The surface covered in this exercise lies on the iron-binding protein IscA from Gammaproteobacteria. It is a hydrophobic patch where a helix meets several strands, bordered by charged side chains and exposed backbone. The binder is a nanobody (VHH). All structures and outcomes here are computed rather than measured, so real binding may differ.

Target sequence: MAITLTDTAAQRIRDFLDKRGKGIGLRLGVKPSGCSGMAYVMEFADELQDEDQVFEDKGVKLIIDPKSLLYLDGTELDYAKEGLNEGFKFNNPNEKDRCGCGESFTV

Starting nanobody: QVQLVETGGGLVQPGGSLRLSCTASGFTFEDYAMNWVRQAPGKGLEWLSSIAGYDFGILYADSVKGRFTISRDNAKNTLYLQMNSLQPDDTAVYFCAKGSSLFGGGEPDYWGQGTQVTVSS

Here is the predicted structure of the unmutated complex.
């Protein structure tokens, strides 16, 4: 019961942390979005908040607030290039929405 | 204070190309996702493309994929949009917008004034 990373996602996050030169890990969350549900959000975290839940996979700390964890539990975070689009992809088994090919990129 | 200034708009014939620029100041440009959004006459806002900070991911709307290319030059604090194969329905005011975080996913928090692009014979 956690969030996991593919090898490519983990490597990409490590590369970002190294290039940025600061940060303790990757903060993941969701927020309400217009059509059909939730938008995924991500940012690097420089510090923990009091209520943060911390998971570690493949040497990367994943930091999630309790509200978001209910929706993200069991998600695999991948880094993918699909045509001209490239970025993090959330493979969430709890999503009931199947828009197109199951894409979960956020913008 | 955050400022975003778009340039490079103008009149172009169908099939032509334009390159838009957005010069940013007042924040650490590299730390934030940047966006291009347009508004055609009498229409709402249409998101076109986003580019993450730190040389990260890129997303395009289907309506422009393959024709438009987003890029950024962090040393010059400048965001670009290369627009090829322009058609009359690309006529709009084009806005540069700053993301609220490193990755796209949040709503933009600051907007430029926009630059007019007109595609007409």
């Amino acid at each position: 019961m956690a969030i996991t990373l593919t090898d490519t996602a983990a490597q990409r996050i490590r590369d970002f942390l190294d290039k940025r030169g600061k940060g303790i890990g990757l903060r993941l969350g969701v927020k309400p979005s217009g059509c059909s549900g939730m938008a995924y959000v991500m940012e690097f975290a420089d510090e923990l908040q009091d209520e943060d839940q911390v998971f570690e996979d493949k040497g990367v700390k994943l930091i999630i607030d309790p509200k978001s964890l209910l929706y993200l539990d069991g998600t695999e975070l991948d880094y993918a290039k699909e045509g001209l689009n490239e970025g993090f992809k959330f493979n969430n088994p709890n999503e009931k929405d199947r828009c197109g090919c199951g894409e979960s990129f956020t913008v | 204070q955050v400022q975003l200034v778009e340039t490079g708009g103008g009149l172009v014939q169908p099939g032509g190309s334009l390159r838009l620029s957005c010069t940013a100041s007042g924040f650490t440009f590299e730390d934030y996702a940047m966006n291009w959004v347009r508004q055609a006459p009498g229409k709402g806002l249409e998101w076109l493309s986003s580019i993450a900070g730190y040389d990260f991911g890129i997303l395009y709307a289907d309506s422009v994929k393959g024709r438009f290319t987003i890029s950024r030059d962090n040393a010059k604090n400048t965001l670009y949009l290369q627009m090829n194969s322009l058609q009359p329905d690309d006529t709009a005011v084009y806005f540069c917008a700053k993301g609220s975080s490193l990755f796209g996913g949040g709503e933009p928090d600051y907007w430029g004034q926009g630059t007019q692009v007109t595609v007409s014979s």

Numbering runs sequentially along each chain, without an antibody scheme. Initially, the binder's CDR2 loop sets Tyr54 and Phe56 against target Phe16, while its CDR3 loop puts Leu102 and Phe103 on target Phe44. Each round modifies the best design so far, called the reference, and its replacements are kept only if the variant beats that reference.

## Round 1

Q: What do p.Gly57Arg and p.Leu59Gln do in CDR2?

A: Predicted binding is weaker. In the reference, Gly57 grazes target Tyr79, Glu86 and Gly87, and Leu59 rests on target Asn85, Phe105 and Val107. The variant cannot be placed reliably, so crowding by arginine and lost hydrophobic contact remain conjectures.

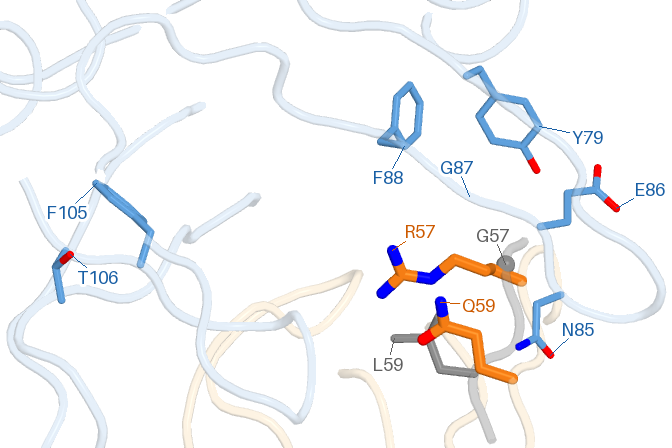
The p.Gly57Arg and p.Leu59Gln sites near target Tyr79, Asn85 and Phe105, with old side chains gray, new ones orange and target residues blue. Here and below, any dashes link polar atoms that lie close in one sampled model; the description keeps to bonds found in a majority of the models.

## Round 2

Q: How do p.Ile58His in CDR2 and p.Leu102Phe in CDR3 fare?

A: The pair outperforms in silico and becomes the reference. His58 keeps the backbone hydrogen bond to target Glu86 and adds a bond to the backbone of target Leu84. Where leucine meets target Phe44, the larger Phe102 also reaches Phe16, plausibly covering the aromatic patch better. Binder Asp55 gains a salt bridge to target Arg12. Neither replacement can be credited alone.

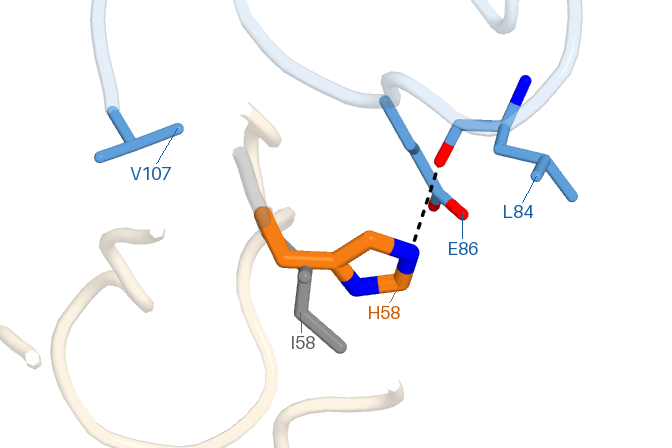
The p.Ile58His site with target Leu84, Glu86 and Val107.

## Round 3

Q: What if p.His58Ile is combined with p.Ser100Ala in CDR3?

A: This is disfavored by the calculation. Isoleucine cannot make histidine's hydrogen bond to target Leu84, and binder Asp55 loses its hold on target Arg12. Binder position 100 has no stable contact as either serine or alanine, so its part is unclear.

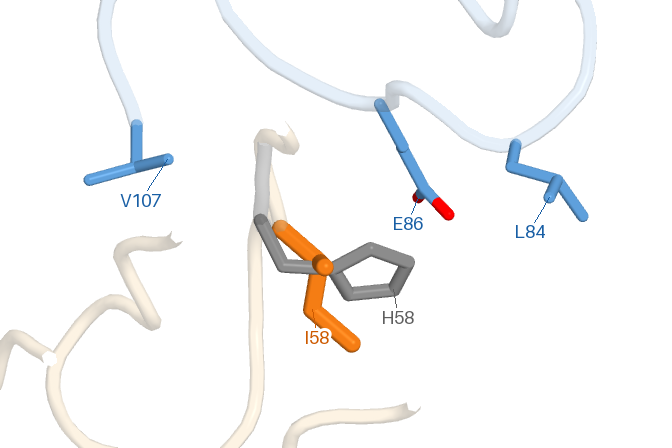
The p.His58Ile site with target Leu84, Glu86 and Val107.

## Round 4

Q: What follows from p.Phe56Tyr in CDR2 and p.Gly105His in CDR3?

A: The variant is inferior by the score. Phe56 lies against target Arg12, Phe16, Phe44 and Phe88, whereas tyrosine meets Phe16 and Lys19, perhaps because its hydroxyl suits the hydrophobic patch poorly. His105 gains contact with target Val41 and Met42, without rescuing the pair.

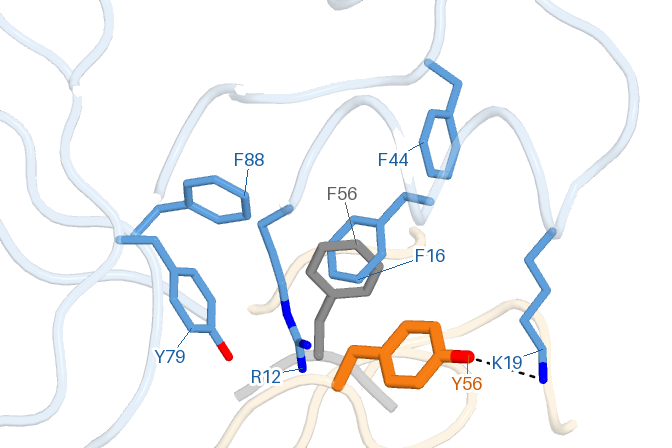
A view of p.Phe56Tyr among target Phe16, Lys19, Phe44 and Phe88.

## Round 5

Q: How does the design respond to p.Tyr54Ile with p.Phe102His?

A: It underperforms in silico. Ile54 keeps tyrosine's partners and adds target Phe44. His102 gives up target Phe16 for Glu43 and a hydrogen bond to the Phe44 backbone, while binder Phe56 loses target Phe88. New polar contact may not repay the disturbed aromatic packing.

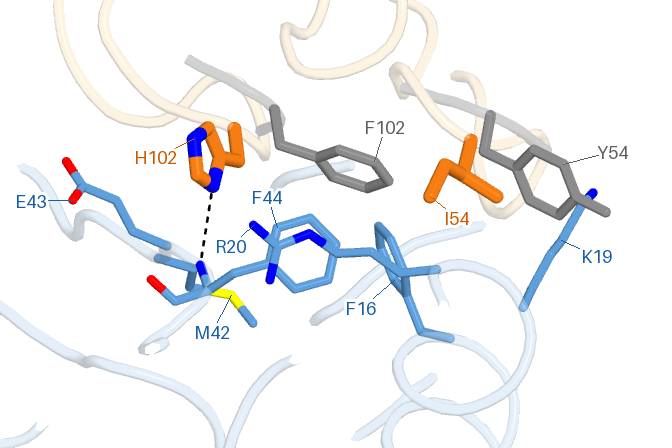
The p.Tyr54Ile and p.Phe102His sites with target Phe16, Glu43 and Phe44.

## Round 6

Q: What about p.His58Asn together with p.Phe102Tyr?

A: The combination is predicted to be deleterious. Asn58 retains the backbone bond to target Glu86 but not the bond to Leu84. Tyr102 holds target Phe44 but leaves Phe16. Both contacts gained at these positions in round 2 are gone, which may explain the decline.

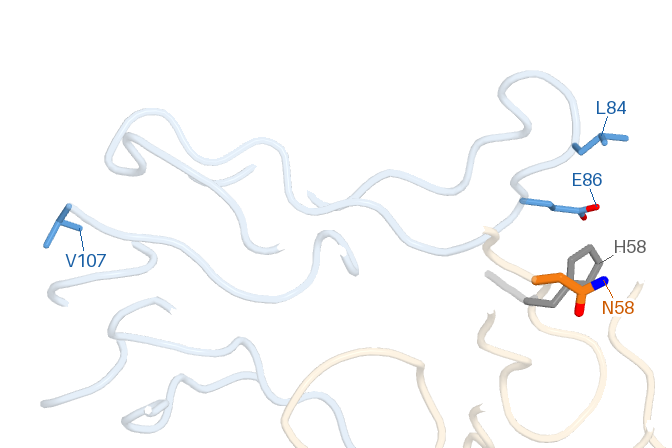
A view of p.His58Asn beside target Leu84 and Glu86.

## Round 7

Q: What happens when p.His58Ile accompanies p.Ser101Gly in CDR3?

A: Predicted binding is stronger, and both replacements enter the reference. Ile58 again loses the bond to target Leu84, and Gly101, like serine, only brushes target Met42. However, the binder shifts: its Tyr54 reaches target Phe44, its Leu59 target Glu103, and its Phe102 target Leu26. Since round 3 shares p.His58Ile, the contrast suggests that flexible glycine lets CDR3 settle differently, although that round also changes position 100.

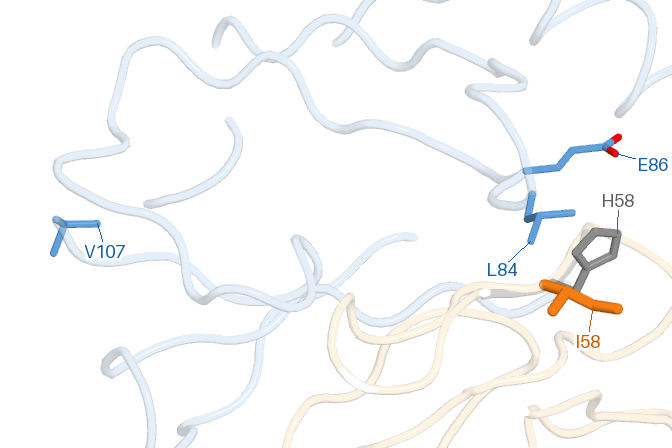
Target Leu84, Glu86 and Val107 around p.His58Ile.

## Round 8

Q: Where do p.Ser100Leu and p.Pro108Tyr, both in CDR3, lead?

A: They are favored by the calculation and carried forward. Serine scarcely reaches target Lys31 and Glu43, whereas Leu100 lies against Lys31 and Val41, whose aliphatic carbons suit leucine. Binder Phe103 also gains target Tyr40 and Glu103. Position 108 makes no lasting contact before or after, but an effect on loop shape cannot be excluded.

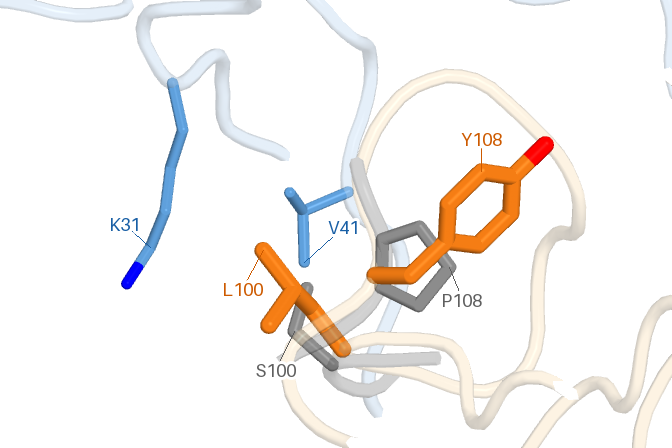
The p.Ser100Leu and p.Pro108Tyr sites with target Lys31 and Val41.

## Round 9

Q: What is the effect of p.Phe56Pro with p.Gly106Tyr in CDR3?

A: Predicted binding is much weaker. Phe56 nestles among target Arg12, Phe16, Phe44, Tyr79 and Phe88, while proline hardly touches the surface. Tyr106 exchanges glycine's backbone bond to target Ser33 for contacts with target Cys101 and Glu103. Emptying the aromatic site is probably costly, though either change could hurt.

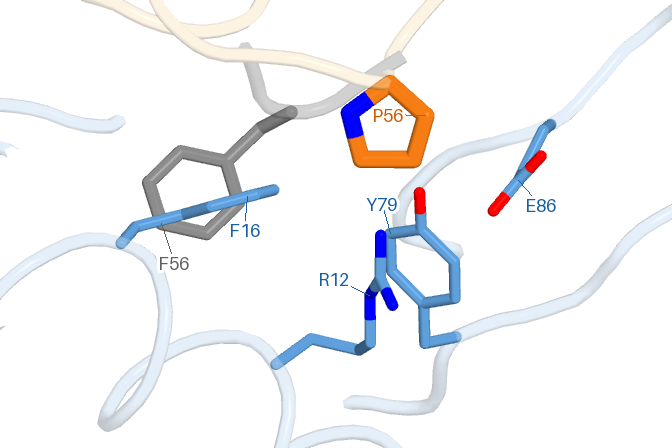
A view of p.Phe56Pro near target Arg12, Phe16 and Tyr79, with the old binder laid onto the new pose.

## Round 10

Q: How do p.Ala33Tyr in CDR1 and p.Phe102Gln compare with the reference?

A: They are far inferior by the score. Ala33 has no regular partner, but Phe102 contacts target Leu26, Met42, Glu43, Phe44 and Phe88, a largely nonpolar site that glutamine probably suits poorly. No trustworthy pose emerges, so the variant's contacts cannot confirm this.

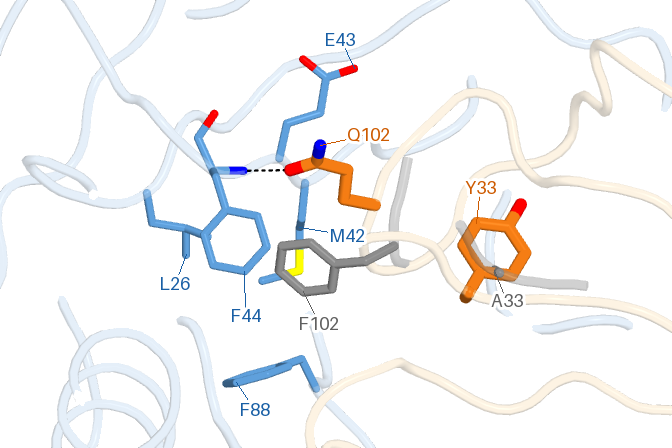
The p.Ala33Tyr and p.Phe102Gln sites with target Leu26, Met42 and Phe44.

## Round 11

Q: What comes of p.Tyr54Val plus p.Gly106Phe?

A: The pair is strongly disfavored by the calculation. The shorter Val54 keeps target Phe16 but loses Phe44, which binder Phe56 also leaves. Phe106 meets target Cys99 and Cys101 in place of the bond to Ser33. Both loops seem to surrender useful contacts.

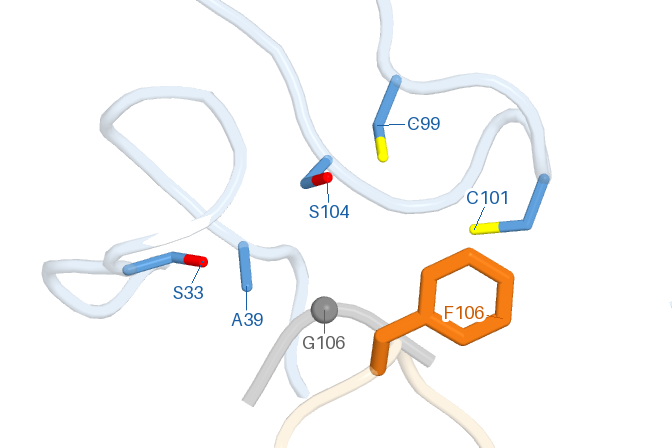
A view of p.Gly106Phe with target Ser33, Cys99 and Cys101.

## Round 12

Q: How does CDR3 take p.Gly101Tyr and p.Phe103Trp?

A: The variant underperforms in silico. Unlike glycine, Tyr101 engages target Lys31, Val41 and Glu43, but binder Leu100 loses the first two, suggesting that the neighbors compete for one surface. Trp103 keeps phenylalanine's partners except target Glu103, and binder Phe102 loses its backbone bond to target Met42.

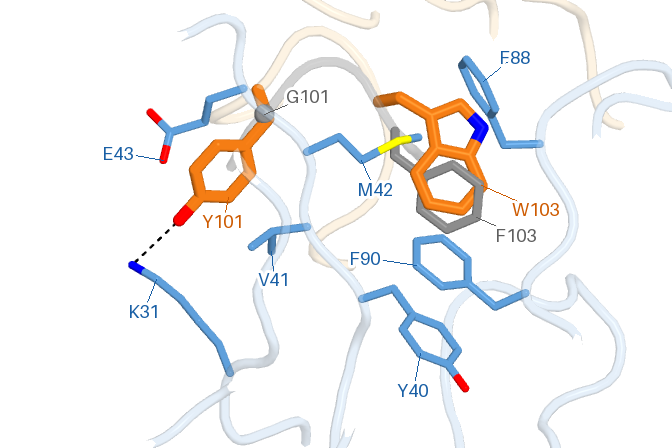
The p.Gly101Tyr and p.Phe103Trp sites with target Lys31, Tyr40, Val41 and Phe90.

## Round 13

Q: What do p.Gly104Val and p.Glu107Trp bring to CDR3?

A: They are predicted to be highly deleterious. Val104, like glycine, only skims target Glu103, while Trp107 presses on target Ser33 and Gly34, which glutamate merely grazes. Backbone bonds from binder Gly105 to target Glu103 and from binder Gly106 to target Ser33 vanish, suggesting that the added bulk displaces the loop.

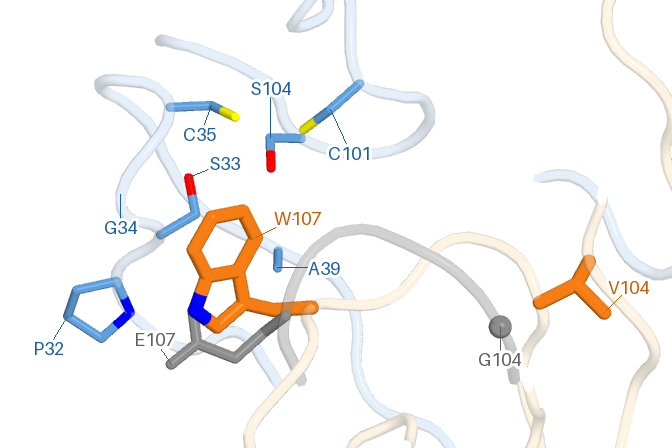
The p.Gly104Val and p.Glu107Trp sites with target Ser33, Gly34 and Cys101.

## Round 14

Q: What results from p.Phe102Ile with p.Glu107Tyr?

A: Much weaker binding is predicted. Ile102 keeps target Met42 and Phe44 but loses Leu26, Glu43 and Phe88, probably for lack of the ring's reach. Tyr107 settles on target Ser33, Ala39 and Ser104, while binder Gly106 loses its bond to that same Ser33. Binder Phe103 also leaves target Tyr40 and Phe90.

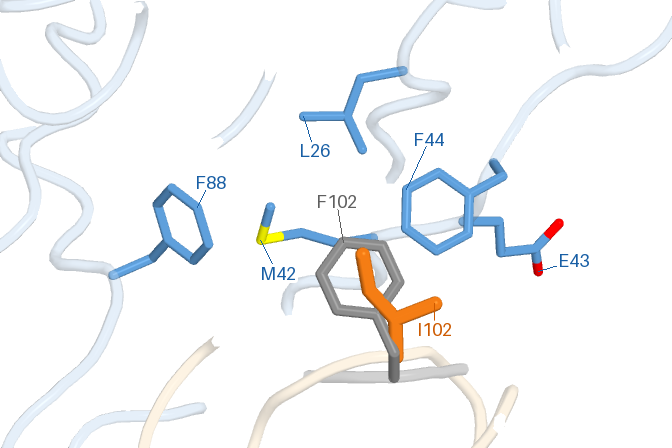
A view of p.Phe102Ile among target Leu26, Met42, Phe44 and Phe88.

## Round 15

Q: How do p.Leu59Tyr and p.Gly106Trp perform?

A: They underperform greatly in silico. Position 59 moves from target Asn85 and Glu103 to Glu86, Gly87 and a hydrogen bond with the Phe88 backbone. Trp106 covers target Cys35, Cys99, Cys101 and Glu103 but forfeits the Ser33 bond. Every aromatic tried at 106 loses this bond, hinting that the backbone there needs glycine.

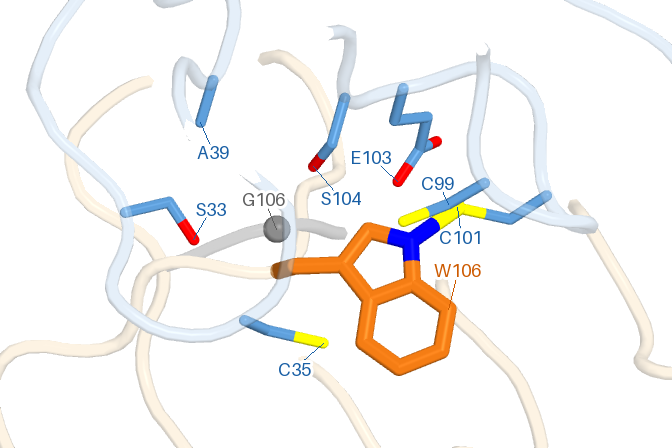
The p.Gly106Trp site with target Ser33, Cys35, Cys99 and Cys101.

## Round 16

Q: What changes with p.Tyr54Gln and p.Phe103Tyr?

A: By the score, the design is far inferior. Gln54 retains target Phe16 but not Phe44. Tyr103 forms hydrogen bonds to the backbone of target Met42 and Phe88, yet abandons Tyr40, Phe90 and Glu103. Satisfying the hydroxyl may draw the ring out of its aromatic niche.

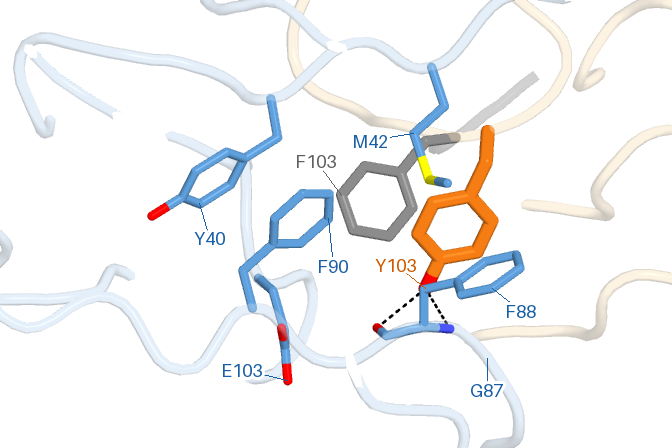
A view of p.Phe103Tyr among target Tyr40, Met42, Phe88 and Phe90.

## Round 17

Q: What if p.Phe56Asp is paired with p.Phe102Ile?

A: The calculation strongly disfavors it. Asp56 forms salt bridges with target Arg12 and Lys19 but gives up Phe44, Tyr79 and Phe88. Ile102 again misses target Leu26 and Phe88. Charge pairs at the rim appear to be poor compensation for aromatic packing.

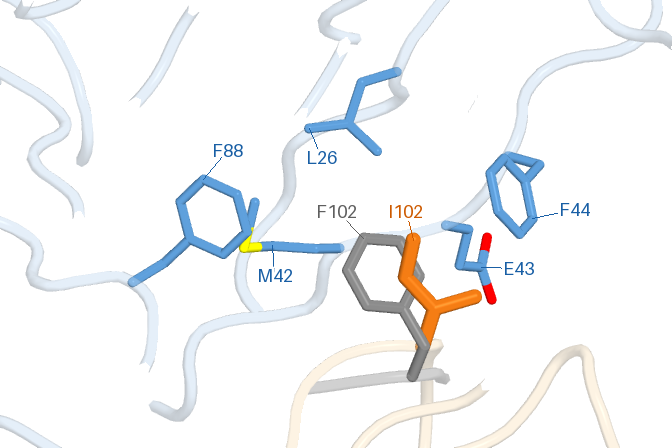
Target Leu26, Met42, Phe44 and Phe88 around p.Phe102Ile.

## Round 18

Q: How do p.Phe102Tyr and p.Gly106Phe turn out?

A: Together they are predicted to be severely deleterious. Tyr102 bonds to target Arg20 and stops packing against Leu26, Met42 and Phe88, as though its hydroxyl pulls it toward the rim. Phe106 trades the bond to target Ser33 for contact with target Cys101, Gly102 and Glu103. Binder Phe56 and Phe103 lose aromatic partners too.

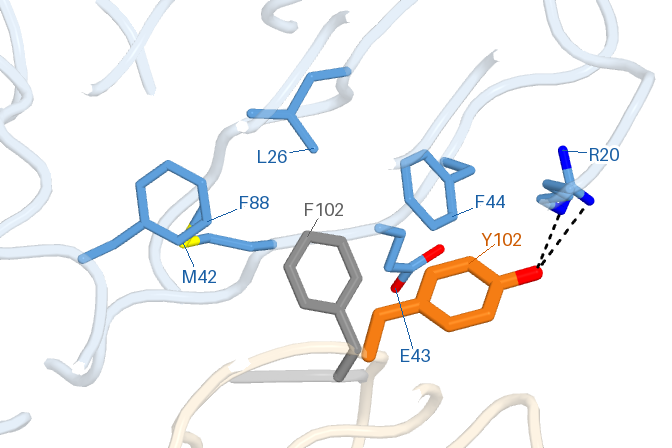
The p.Phe102Tyr site with target Arg20, Leu26, Met42 and Phe44.

## Round 19

Q: What is the outcome of p.Tyr54Pro with p.Gly104Ala?

A: Predicted binding is far weaker. Pro54 loses tyrosine's contacts with target Phe16 and Phe44, and binder Phe56 also slips off target Phe44. Ala104, like glycine, hardly reaches target Glu103. The missing ring is a plausible cause, although both replacements also restrict the backbone.

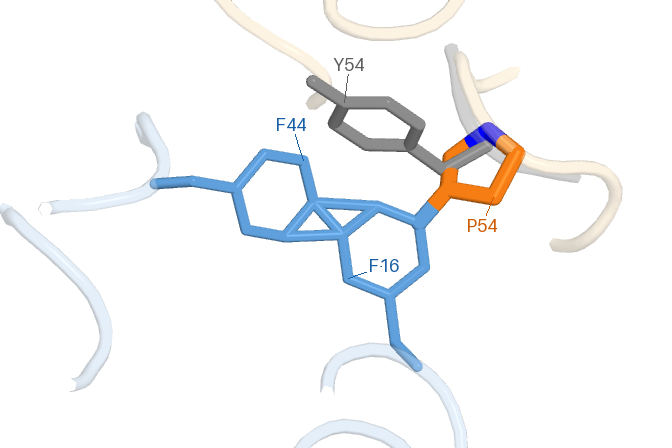
A view of p.Tyr54Pro beside target Phe16 and Phe44.

## The resulting design

The best design overall is the reference from round 8, carrying p.Ser100Leu, p.Ser101Gly, p.Leu102Phe and p.Pro108Tyr, with position 58 back at isoleucine. It far outperforms the starting nanobody in silico, and its interface is predicted with moderate confidence.

Final sequence: QVQLVETGGGLVQPGGSLRLSCTASGFTFEDYAMNWVRQAPGKGLEWLSSIAGYDFGILYADSVKGRFTISRDNAKNTLYLQMNSLQPDDTAVYFCAKGLGFFGGGEYDYWGQGTQVTVSS

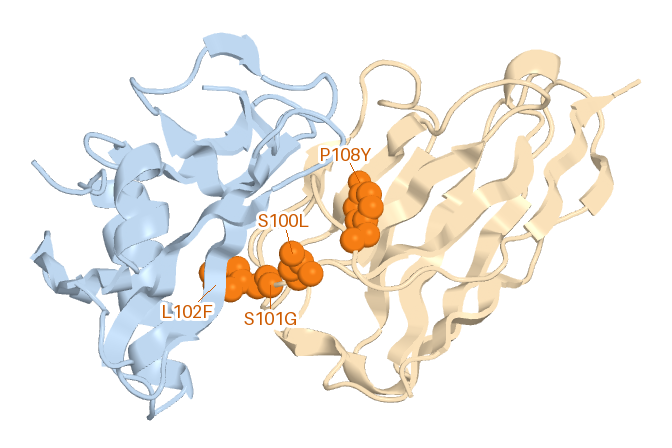
The whole final complex, with the target pale blue, the binder pale orange and side chains that differ from the start as orange spheres.

Because replacements come in pairs, lessons about single positions are inferences. Above all, the predictions favor aromatic rings on the hydrophobic patch. Binder Tyr54 and Phe56 cover target Phe16 and Phe44, binder Phe102 reaches target Leu26, Met42 and Phe88, and binder Phe103 extends to target Tyr40 and Phe90. At binder positions 56, 102 and 103, every variant that replaces phenylalanine falls behind, even with tyrosine.

Around this core, the predictions favor leucine at binder positions 59 and 100, and backbone hydrogen bonds to target Arg12, Ser33, Met42, Asn85, Glu86 and Glu103. Binder position 58 keeps its backbone bond with every side chain tried. Glycine is preferred at binder positions 101 and 104 to 106, probably because it lets CDR3 fit closely.

The calculations argue against polar or smaller residues in the aromatic core, proline at binder positions 54 or 56, and bulky rings at 106 or 107. On this surface, a new hydrogen bond or salt bridge is seldom predicted to repay the loss of well-seated aromatic packing.